# Fitting an antibody to a charged face of Holliday junction resolvase

This site on Holliday junction resolvase poses a mixed chemical problem. Arginines, lysines and glutamates surround a protruding loop and a few small nonpolar patches, so an antibody must cover the greasy parts without stranding the charges beside them. Nothing here is measured at the bench: structures and binding outcomes alike are a model's predictions.

The target sequence: MAMRGYYGEKRRINEMRKAGWIGFRLTGTVGDLSYGADVVFLRRNPFNGEIEVRIEQIKFTSKDVYYFDKRARSEWKRLRKLSEKLKIPCYFVVYFKNKGKVVLKVNGEPPKSVRL

The starting antibody Fv: VH: QVQLQQPGAELVKPGASVKLSCKASGYTFTSSAIHWVKQRPGRGLEWIGRIFPKDDETKYNEKFKSKATLTVDKPSSTAYMQLSSLTSEDSAVYYCARYQLINGIDETYWGQGTTLTVSS VL: QAVVTQESALTTSPGETVTLTCRSSTGADPDANGVNWVQEKPDHLFTGLIGGSENRMPGVPARFSGSLIGDKAALTITGAQTEDEAIYFCALFANNQMVFGGGTKLTVL

Backbone model:
Amino acid sequence: MAMRGYYGEKRRINEMRKAGWIGFRLTGTVGDLSYGADVVFLRRNPFNGEIEVRIEQIKFTSKDVYYFDKRARSEWKRLRKLSEKLKIPCYFVVYFKNKGKVVLKVNGEPPKSVRL
Amino acid sequence: QVQLQQPGAELVKPGASVKLSCKASGYTFTSSAIHWVKQRPGRGLEWIGRIFPKDDETKYNEKFKSKATLTVDKPSSTAYMQLSSLTSEDSAVYYCARYQLINGIDETYWGQGTTLTVSS
Amino acid sequence: QAVVTQESALTTSPGETVTLTCRSSTGADPDANGVNWVQEKPDHLFTGLIGGSENRMPGVPARFSGSLIGDKAALTITGAQTEDEAIYFCALFANNQMVFGGGTKLTVL
Repeated sequence: MAMRGYYGEKRRINEMRKAGWIGFRLTGTVGDLSYGADVVFLRRNPFNGEIEVRIEQIKFTSKDVYYFDKRARSEWKRLRKLSEKLKIPCYFVVYFKNKGKVVLKVNGEPPKSVRL
Repeated sequence: QVQLQQPGAELVKPGASVKLSCKASGYTFTSSAIHWVKQRPGRGLEWIGRIFPKDDETKYNEKFKSKATLTVDKPSSTAYMQLSSLTSEDSAVYYCARYQLINGIDETYWGQGTTLTVSS
Repeated sequence: QAVVTQESALTTSPGETVTLTCRSSTGADPDANGVNWVQEKPDHLFTGLIGGSENRMPGVPARFSGSLIGDKAALTITGAQTEDEAIYFCALFANNQMVFGGGTKLTVL
């Protein structure tokens, strides 16, 4: 049975696989609890041949707008620190039910909200 | 500084094979991939395949698997594409392009293309 | 299988802002691959503009920018110039293959 958070992560992993990414869920790990990271993705970049890593926090909403509440802002801040420490790009990915998604690169401050 | 030198033109007969060259300079040849692209008038760009000179690993567009063979010669910093069993459908401009990740940026550099004419 | 769709042609004027788009019909989203933008000028002159969807290559004028908008990649020319008249292709990786869009012919009048 897919939970809302698990469903979004599984959906993202399947989408990223089409571009050659292998996703590893971080649920219940130090990466999840300490750094606000849901999935780490690895691939050999198909253009240049280098090993790439990207780290994502994945959100799913049934609303037309996603607001960065206290929890989301904390996750952003922790993920930003991880990105700066490791020099690895990190993103927030927000799925809007039955519509599309917004992909935000984590740097600076999070927006107050995002919509399609 | 980065250059990919290709012969300007090749004229070949149907049924023959041709080996197109792409000589790289201005960078470490083994540090990035070489891609090959076909362009016919009004048909846009078709990716043929790519080779990683570091380990000779290749990937091909399914449409070109039986047509094209990609190789490299590391000492001369030259990539090659052999096209076999040539027909008029193979008449096109063929480009090599270099792809390298530098400081988080996928940098691409293109050769000027070789015009291949397959004619009797 | 995967089709990458671009506008076939756009017309703009010097000084105007124009946005070209790039979308995969069935494959991975542009954000998953990093979309590359390349400019073709007369005599088959290809110049790389944008890598990784948003990163301008060295030497490319600042008026060119790449972004992701919804399910599309976008190339925006802010303050178009007559020399920007060209064909613009996007490329992304789908189903283990690189796929080019059909190209957008930009006319600057």

Numbering runs sequentially along each chain. Antibody residues are marked heavy or light, and all others belong to the target.

In the starting design, our first lead, heavy His35, heavy Tyr99 and light Met98 gather around the target's loop residue Phe47, while heavy Phe52 lies against Arg44, Asn48 and Gly49. Light CDR1 reaches toward a helix and the neighboring strands.

## 1. Heavy S31K

Where does heavy S31K rank against the starting design? Above it in predicted binding, so it becomes the current lead. Serine and lysine both only graze Glu50 from CDR1. A positive charge near that glutamate may be favorable, but no salt bridge appears.

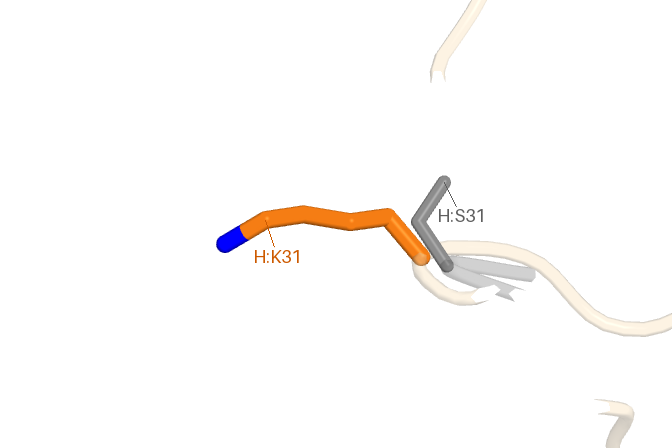
Heavy S31K, with no target residue near enough to draw; close-ups show old side chains in gray, new ones in orange and target residues in blue. Throughout, dashed lines are the polar contacts of just the one model drawn; some don't hold up in repeat predictions, and the text doesn't count them.

## 2. Heavy T108N + light N55D

Does heavy T108N + light N55D help, hurt or do neither? It is predicted to help, and both substitutions are kept. Neither position, in heavy CDR3 and light CDR2, has a lasting target contact before or after. Light Phe93 replaces light Asn36 against Phe47, but that does little to explain the gain.

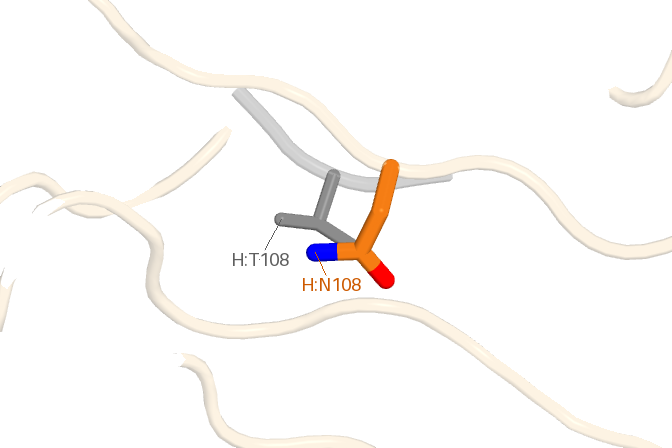
Heavy T108N, with no target residue within drawing range.

## 3. Light E54Y

Should we expect light E54Y to bind less well than the current lead? Yes, weaker binding is expected, and the lead stands. The CDR2 glutamate has no steady partner, whereas tyrosine packs against Tyr91, Val103 and Lys105 and hydrogen-bonds to the Val103 backbone.

However, the pose shifts. Light Asp55 gains a salt bridge to Lys105, but heavy Asp55 loses its bridge to Arg44, and heavy Phe52 leaves Arg44 and Gly49. Those losses may outweigh the new packing.

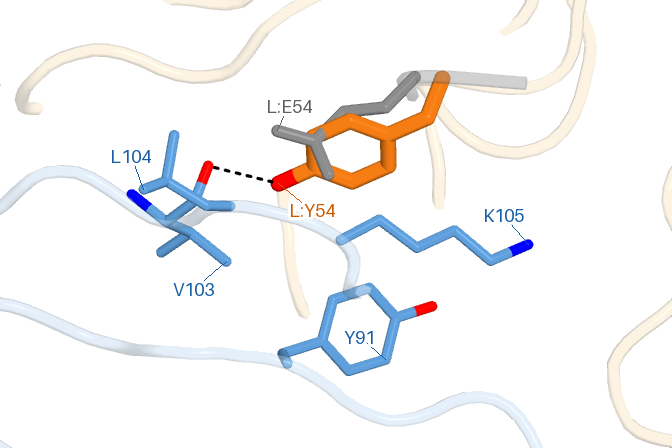
Light E54Y near Tyr91, Val103 and Lys105, with the old binder overlaid on the new pose.

## 4. Light G27S

Does light G27S hold the target more tightly? Seemingly not; its modelled grip stays similar, and glycine remains. The serine merely brushes Lys18 where glycine had no steady contact, probably too little to matter at this edge of CDR1.

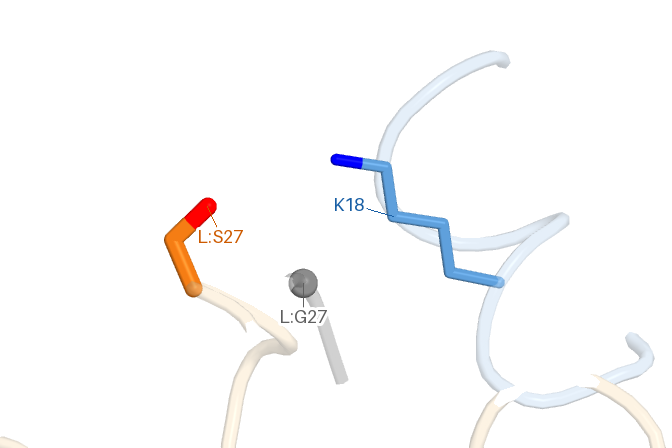
Light G27S beside Lys18.

## 5. Light S53T

How should light S53T rank against the current lead? Higher in predicted binding, and it carries forward. Neither residue engages the target, so contacts offer no explanation. Threonine's branched side chain might help settle CDR2.

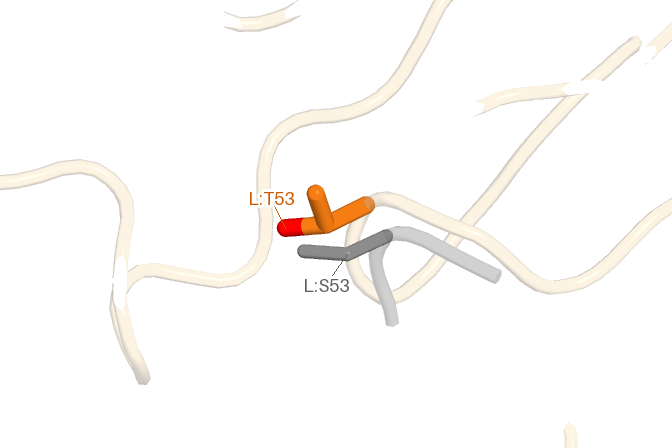
Light S53T, with no target residue close enough to show.

## 6. Heavy F52A + light A94S

Is heavy F52A + light A94S helpful, harmful or neutral? Very harmful to predicted binding, so it is dropped. The heavy CDR2 ring packs against Arg44 and Gly49, while alanine hardly reaches Arg44. Light position 94 has no steady contact either way.

New hydrogen bonds to Asn45 and the Pro46 backbone accompany lost packing on Asn48 and Ala19. Removing the ring's surface is a plausible cost, though the pairing leaves that unproven.

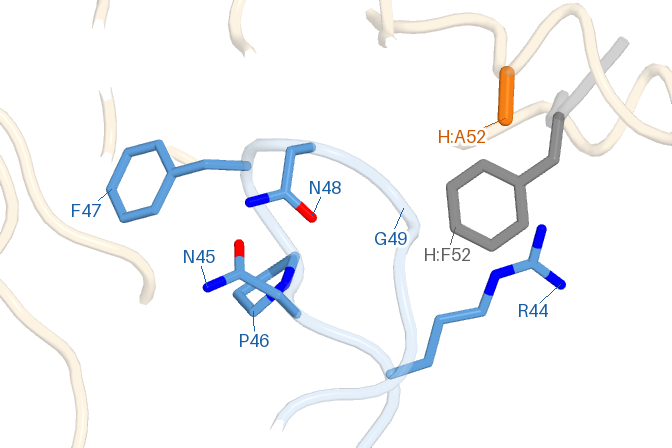
Heavy F52A beside the target segment from Arg44 to Gly49.

## 7. Heavy E107D

Would we anticipate weaker binding from heavy E107D? Yes, far weaker in the prediction, and glutamate stays. It has no steady target contact, yet shortening it by one carbon leaves no reliable pose. Perhaps its length supports the shape of CDR3.

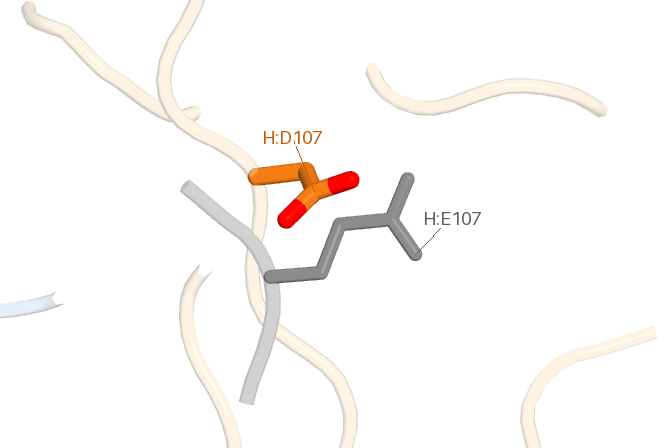
Heavy E107D, with no target residue near enough to draw.

## 8. Light F93L

Does light F93L tighten the hold? Apparently not; the computed grip loosens, and the lead is unchanged. Leucine retains this CDR3 position's contacts with Ala19 and Pro46 and adds Phe47, while backbone hydrogen bonds appear at Lys18 and Gly20. That does not explain a loss, although a flat ring may fit against proline better than a branched chain.

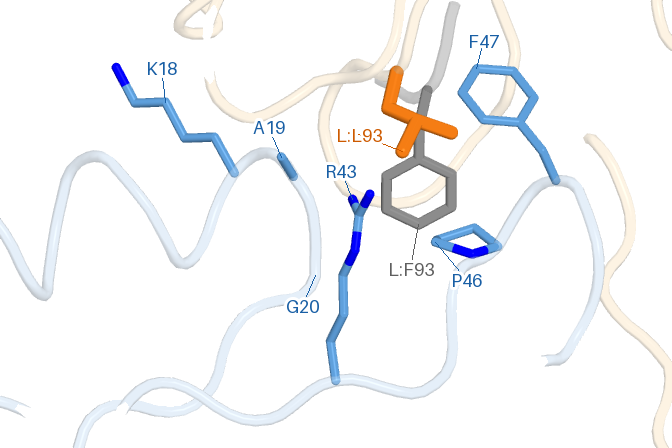
Light F93L among Ala19, Pro46 and Phe47.

## 9. Heavy K54R + light E54Y

Where does heavy K54R + light E54Y rank? Above the current lead in predicted binding, and both substitutions are adopted. The heavy CDR2 arginine just grazes Glu50, where lysine had no steady contact. The tyrosine, replacing an unengaged glutamate, covers Tyr91 and Val103. Light Asp55 pairs with Lys105, heavy Leu101 packs on Glu52, and heavy Phe52 picks up Asn48.

The same tyrosine fared badly in design 3. It now has both heavy Arg54 and light Thr53 for company, so its value seems to depend on context.

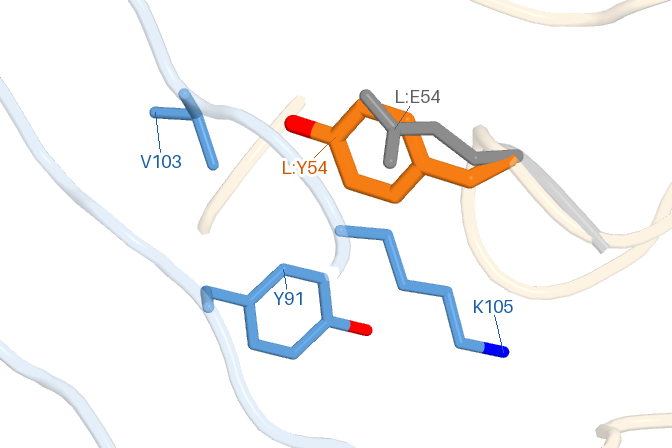
Light E54Y near Tyr91, Val103 and Lys105, with the old binder superimposed on the new pose.

## 10. Heavy L101F + light Y54L

Does heavy L101F + light Y54L help or hurt? It hurts predicted binding and is set aside. In heavy CDR3, phenylalanine trades leucine's packing on Glu50 and Glu52 for Pro89. The light-chain leucine keeps Tyr91 but loses Val103. Heavy Asp106 also comes close to Glu52, a repulsive pairing. Any of these could contribute.

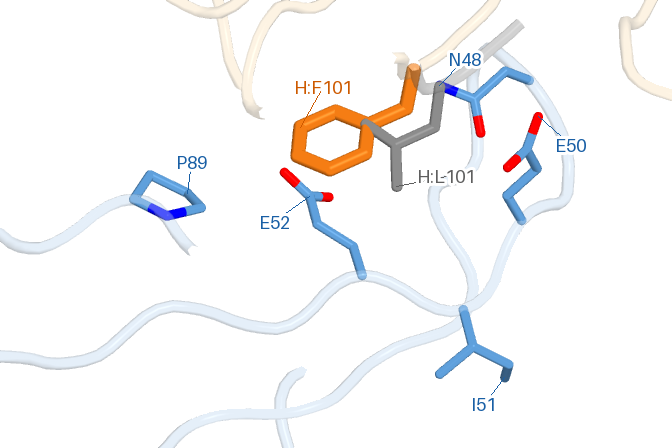
Heavy L101F near Glu50, Glu52 and Pro89.

## 11. Heavy F52M + light Y54E

Should heavy F52M + light Y54E bind less well? Yes, much weaker binding is expected, and neither is kept. Methionine retains Gly49 but lets go of Asn48, while glutamate abandons Tyr91 and Val103. The Lys105 salt bridge disappears too, as does packing by heavy Leu101 and light Leu68. Thinning both chains' contacts at once probably accounts for the drop.

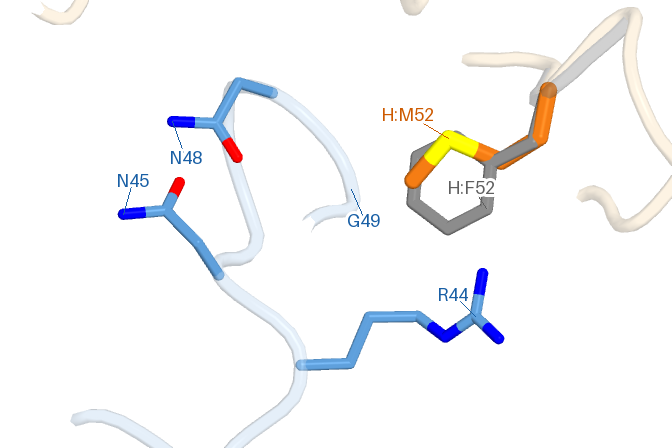
Heavy F52M near Asn48 and Gly49, with the old binder overlaid on the new pose.

## 12. Light A32Y + light F93V

Does light A32Y + light F93V grip more tightly? Seemingly not; the modelled grip loosens greatly, so the lead stands. Tyrosine keeps alanine's backbone hydrogen bond to Trp21, adds bonds to Glu15 and Arg43, and packs along the helix at Glu15, Met16 and Ala19. Valine still touches Pro46 and Phe47, while light Asp31 slips off Val103.

Extra contacts evidently guarantee nothing. Losing the ring at light 93 may matter, as in design 8, but the tyrosine could also crowd CDR1.

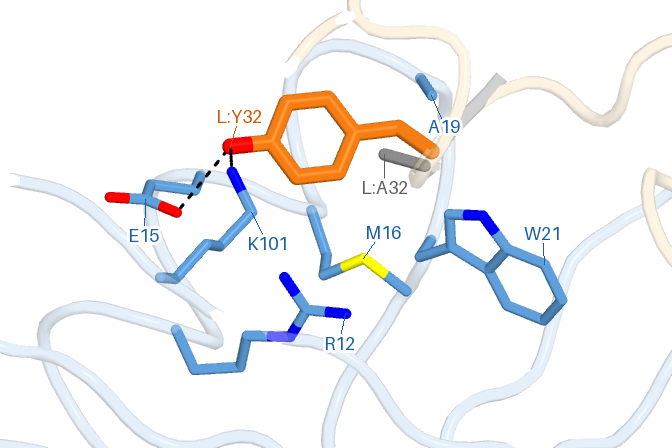
Light A32Y beside Glu15, Met16, Ala19 and Trp21.

## 13. Heavy N103F + light G34W

How does heavy N103F + light G34W rank? Far below the current lead in predicted binding, and it is discarded. In the lead, the asparagine rests on Lys87 and the glycine skims Phe47. With both rings installed, no trustworthy pose emerges. Crowding or lost glycine flexibility is possible, but neither can be confirmed.

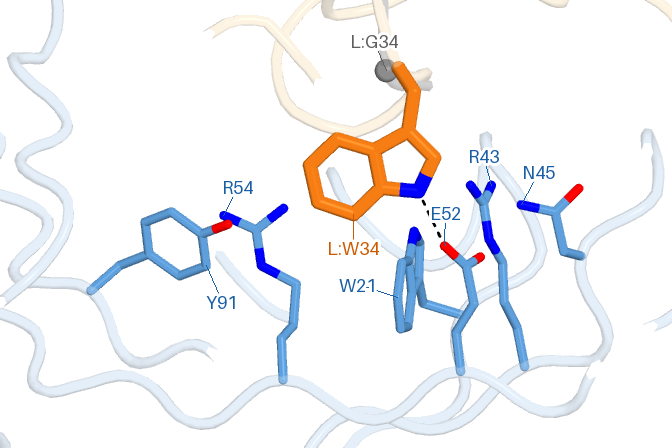
Light G34W with Trp21, Arg43, Arg54 and Tyr91.

## 14. Light D31V + light N36I

Is light D31V + light N36I a help, a hindrance or neutral? A large predicted hindrance, so both original residues stay. The CDR1 aspartate forms salt bridges with the target's Arg12 and Arg54. Valine keeps the Val103 packing and makes a backbone hydrogen bond to Arg54, but cannot balance either charge. Isoleucine also loses asparagine's contact with Phe47, so the cost may be shared.

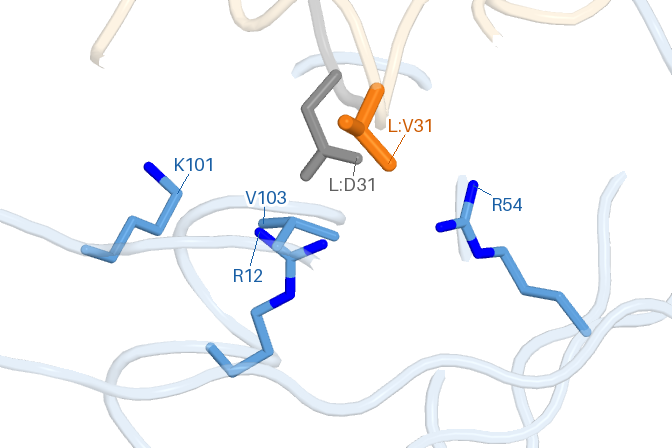
Light D31V near Arg12, Arg54 and Val103.

## 15. Heavy E57Q

Would we expect heavy E57Q to bind less well? No, comparable binding is expected, and the lead is retained. This CDR2 glutamate pairs with Arg44 in the starting design but has no steady partner in the current lead. Glutamine has none either, which probably makes the charge dispensable.

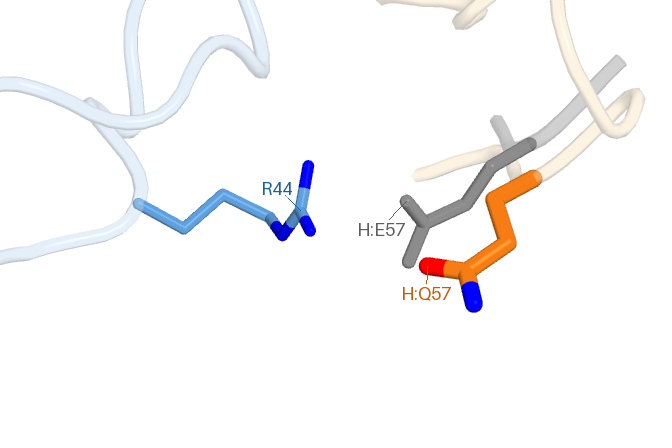
Heavy E57Q near Arg44.

## 16. Heavy F52D + heavy G104W

Does heavy F52D + heavy G104W hold on more tightly? Apparently not; the predicted grip is similar, and the pair is not adopted. Aspartate only brushes Asn48 and Gly49, where phenylalanine packs. In CDR3, glycine barely reaches Lys87 and Pro89, whereas tryptophan spreads over Glu52, Val53, Ile88 and Pro89 and hydrogen-bonds to the Lys87 backbone. One ring may compensate for the other, though neither substitution is tried alone.

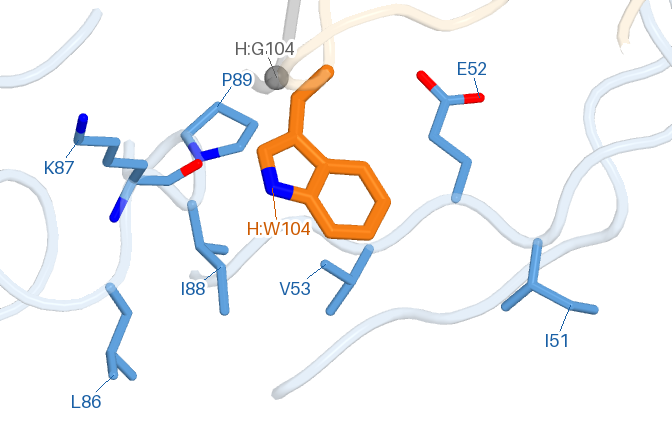
Heavy G104W among Glu52, Val53, Lys87, Ile88 and Pro89.

## 17. Light D31P + light D55E

Where does light D31P + light D55E rank? Far below the current lead in computed binding, and neither carries forward. Proline, like valine earlier, keeps Val103 but forfeits both arginine salt bridges. Glutamate preserves the bridge to Lys105, though not aspartate's packing against it. The repeated pattern points toward light Asp31, without isolating it.

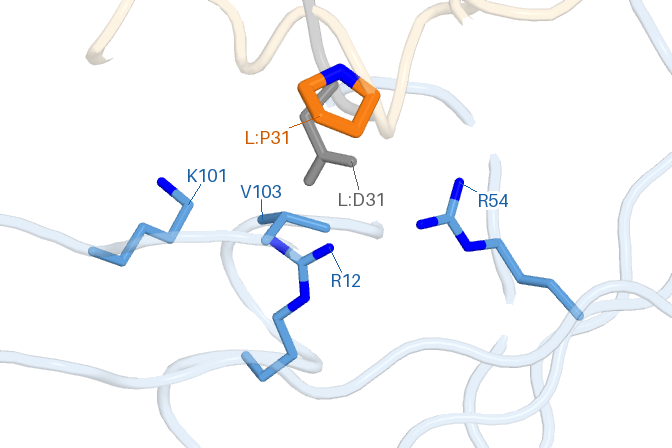
Light D31P near Arg12, Arg54 and Val103.

## What this target asks of a binder

The best overall is design 9, predicted to bind far better than the start, with a confidently modelled interface. It carries heavy S31K + K54R + T108N and light S53T + E54Y + N55D.

Its sequence: VH: QVQLQQPGAELVKPGASVKLSCKASGYTFTKSAIHWVKQRPGRGLEWIGRIFPRDDETKYNEKFKSKATLTVDKPSSTAYMQLSSLTSEDSAVYYCARYQLINGIDENYWGQGTTLTVSS VL: QAVVTQESALTTSPGETVTLTCRSSTGADPDANGVNWVQEKPDHLFTGLIGGTYDRMPGVPARFSGSLIGDKAALTITGAQTEDEAIYFCALFANNQMVFGGGTKLTVL

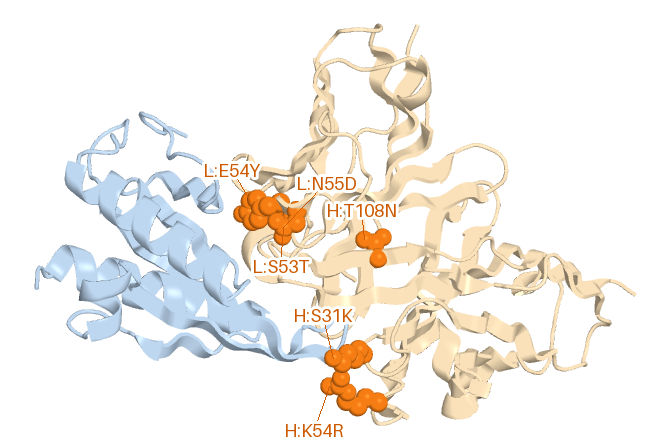
The final complex, with the target in pale blue, the binder in pale orange and substituted side chains as orange spheres.

The predictions favor enclosing the target's Pro46–Gly49 loop with aromatic and nonpolar surface. Heavy His35, heavy Tyr99, light Phe93 and light Met98 surround Phe47, while heavy Phe52 and heavy Asp106 meet Asn48 with a ring and a hydrogen bond. The ring at light 93 beats leucine, and replacing the one at heavy 52 breaks even only alongside heavy Trp104.

Along the strands, the predictions favor acids facing basic residues: light Asp31 at Arg12 and Arg54, and light Asp55 at Lys105. Light Tyr54 suits Tyr91 and Val103 in the right context, and heavy Leu101 lies over Glu50 and Glu52.

They argue against uncharged residues at light 31 and, more tentatively, bulky rings at light 32, light 34, heavy 101 and heavy 103, each tried only in a pair. Residues without contacts also deserve care: the predictions favor threonine at light 53 and strongly disfavor shortening heavy Glu107.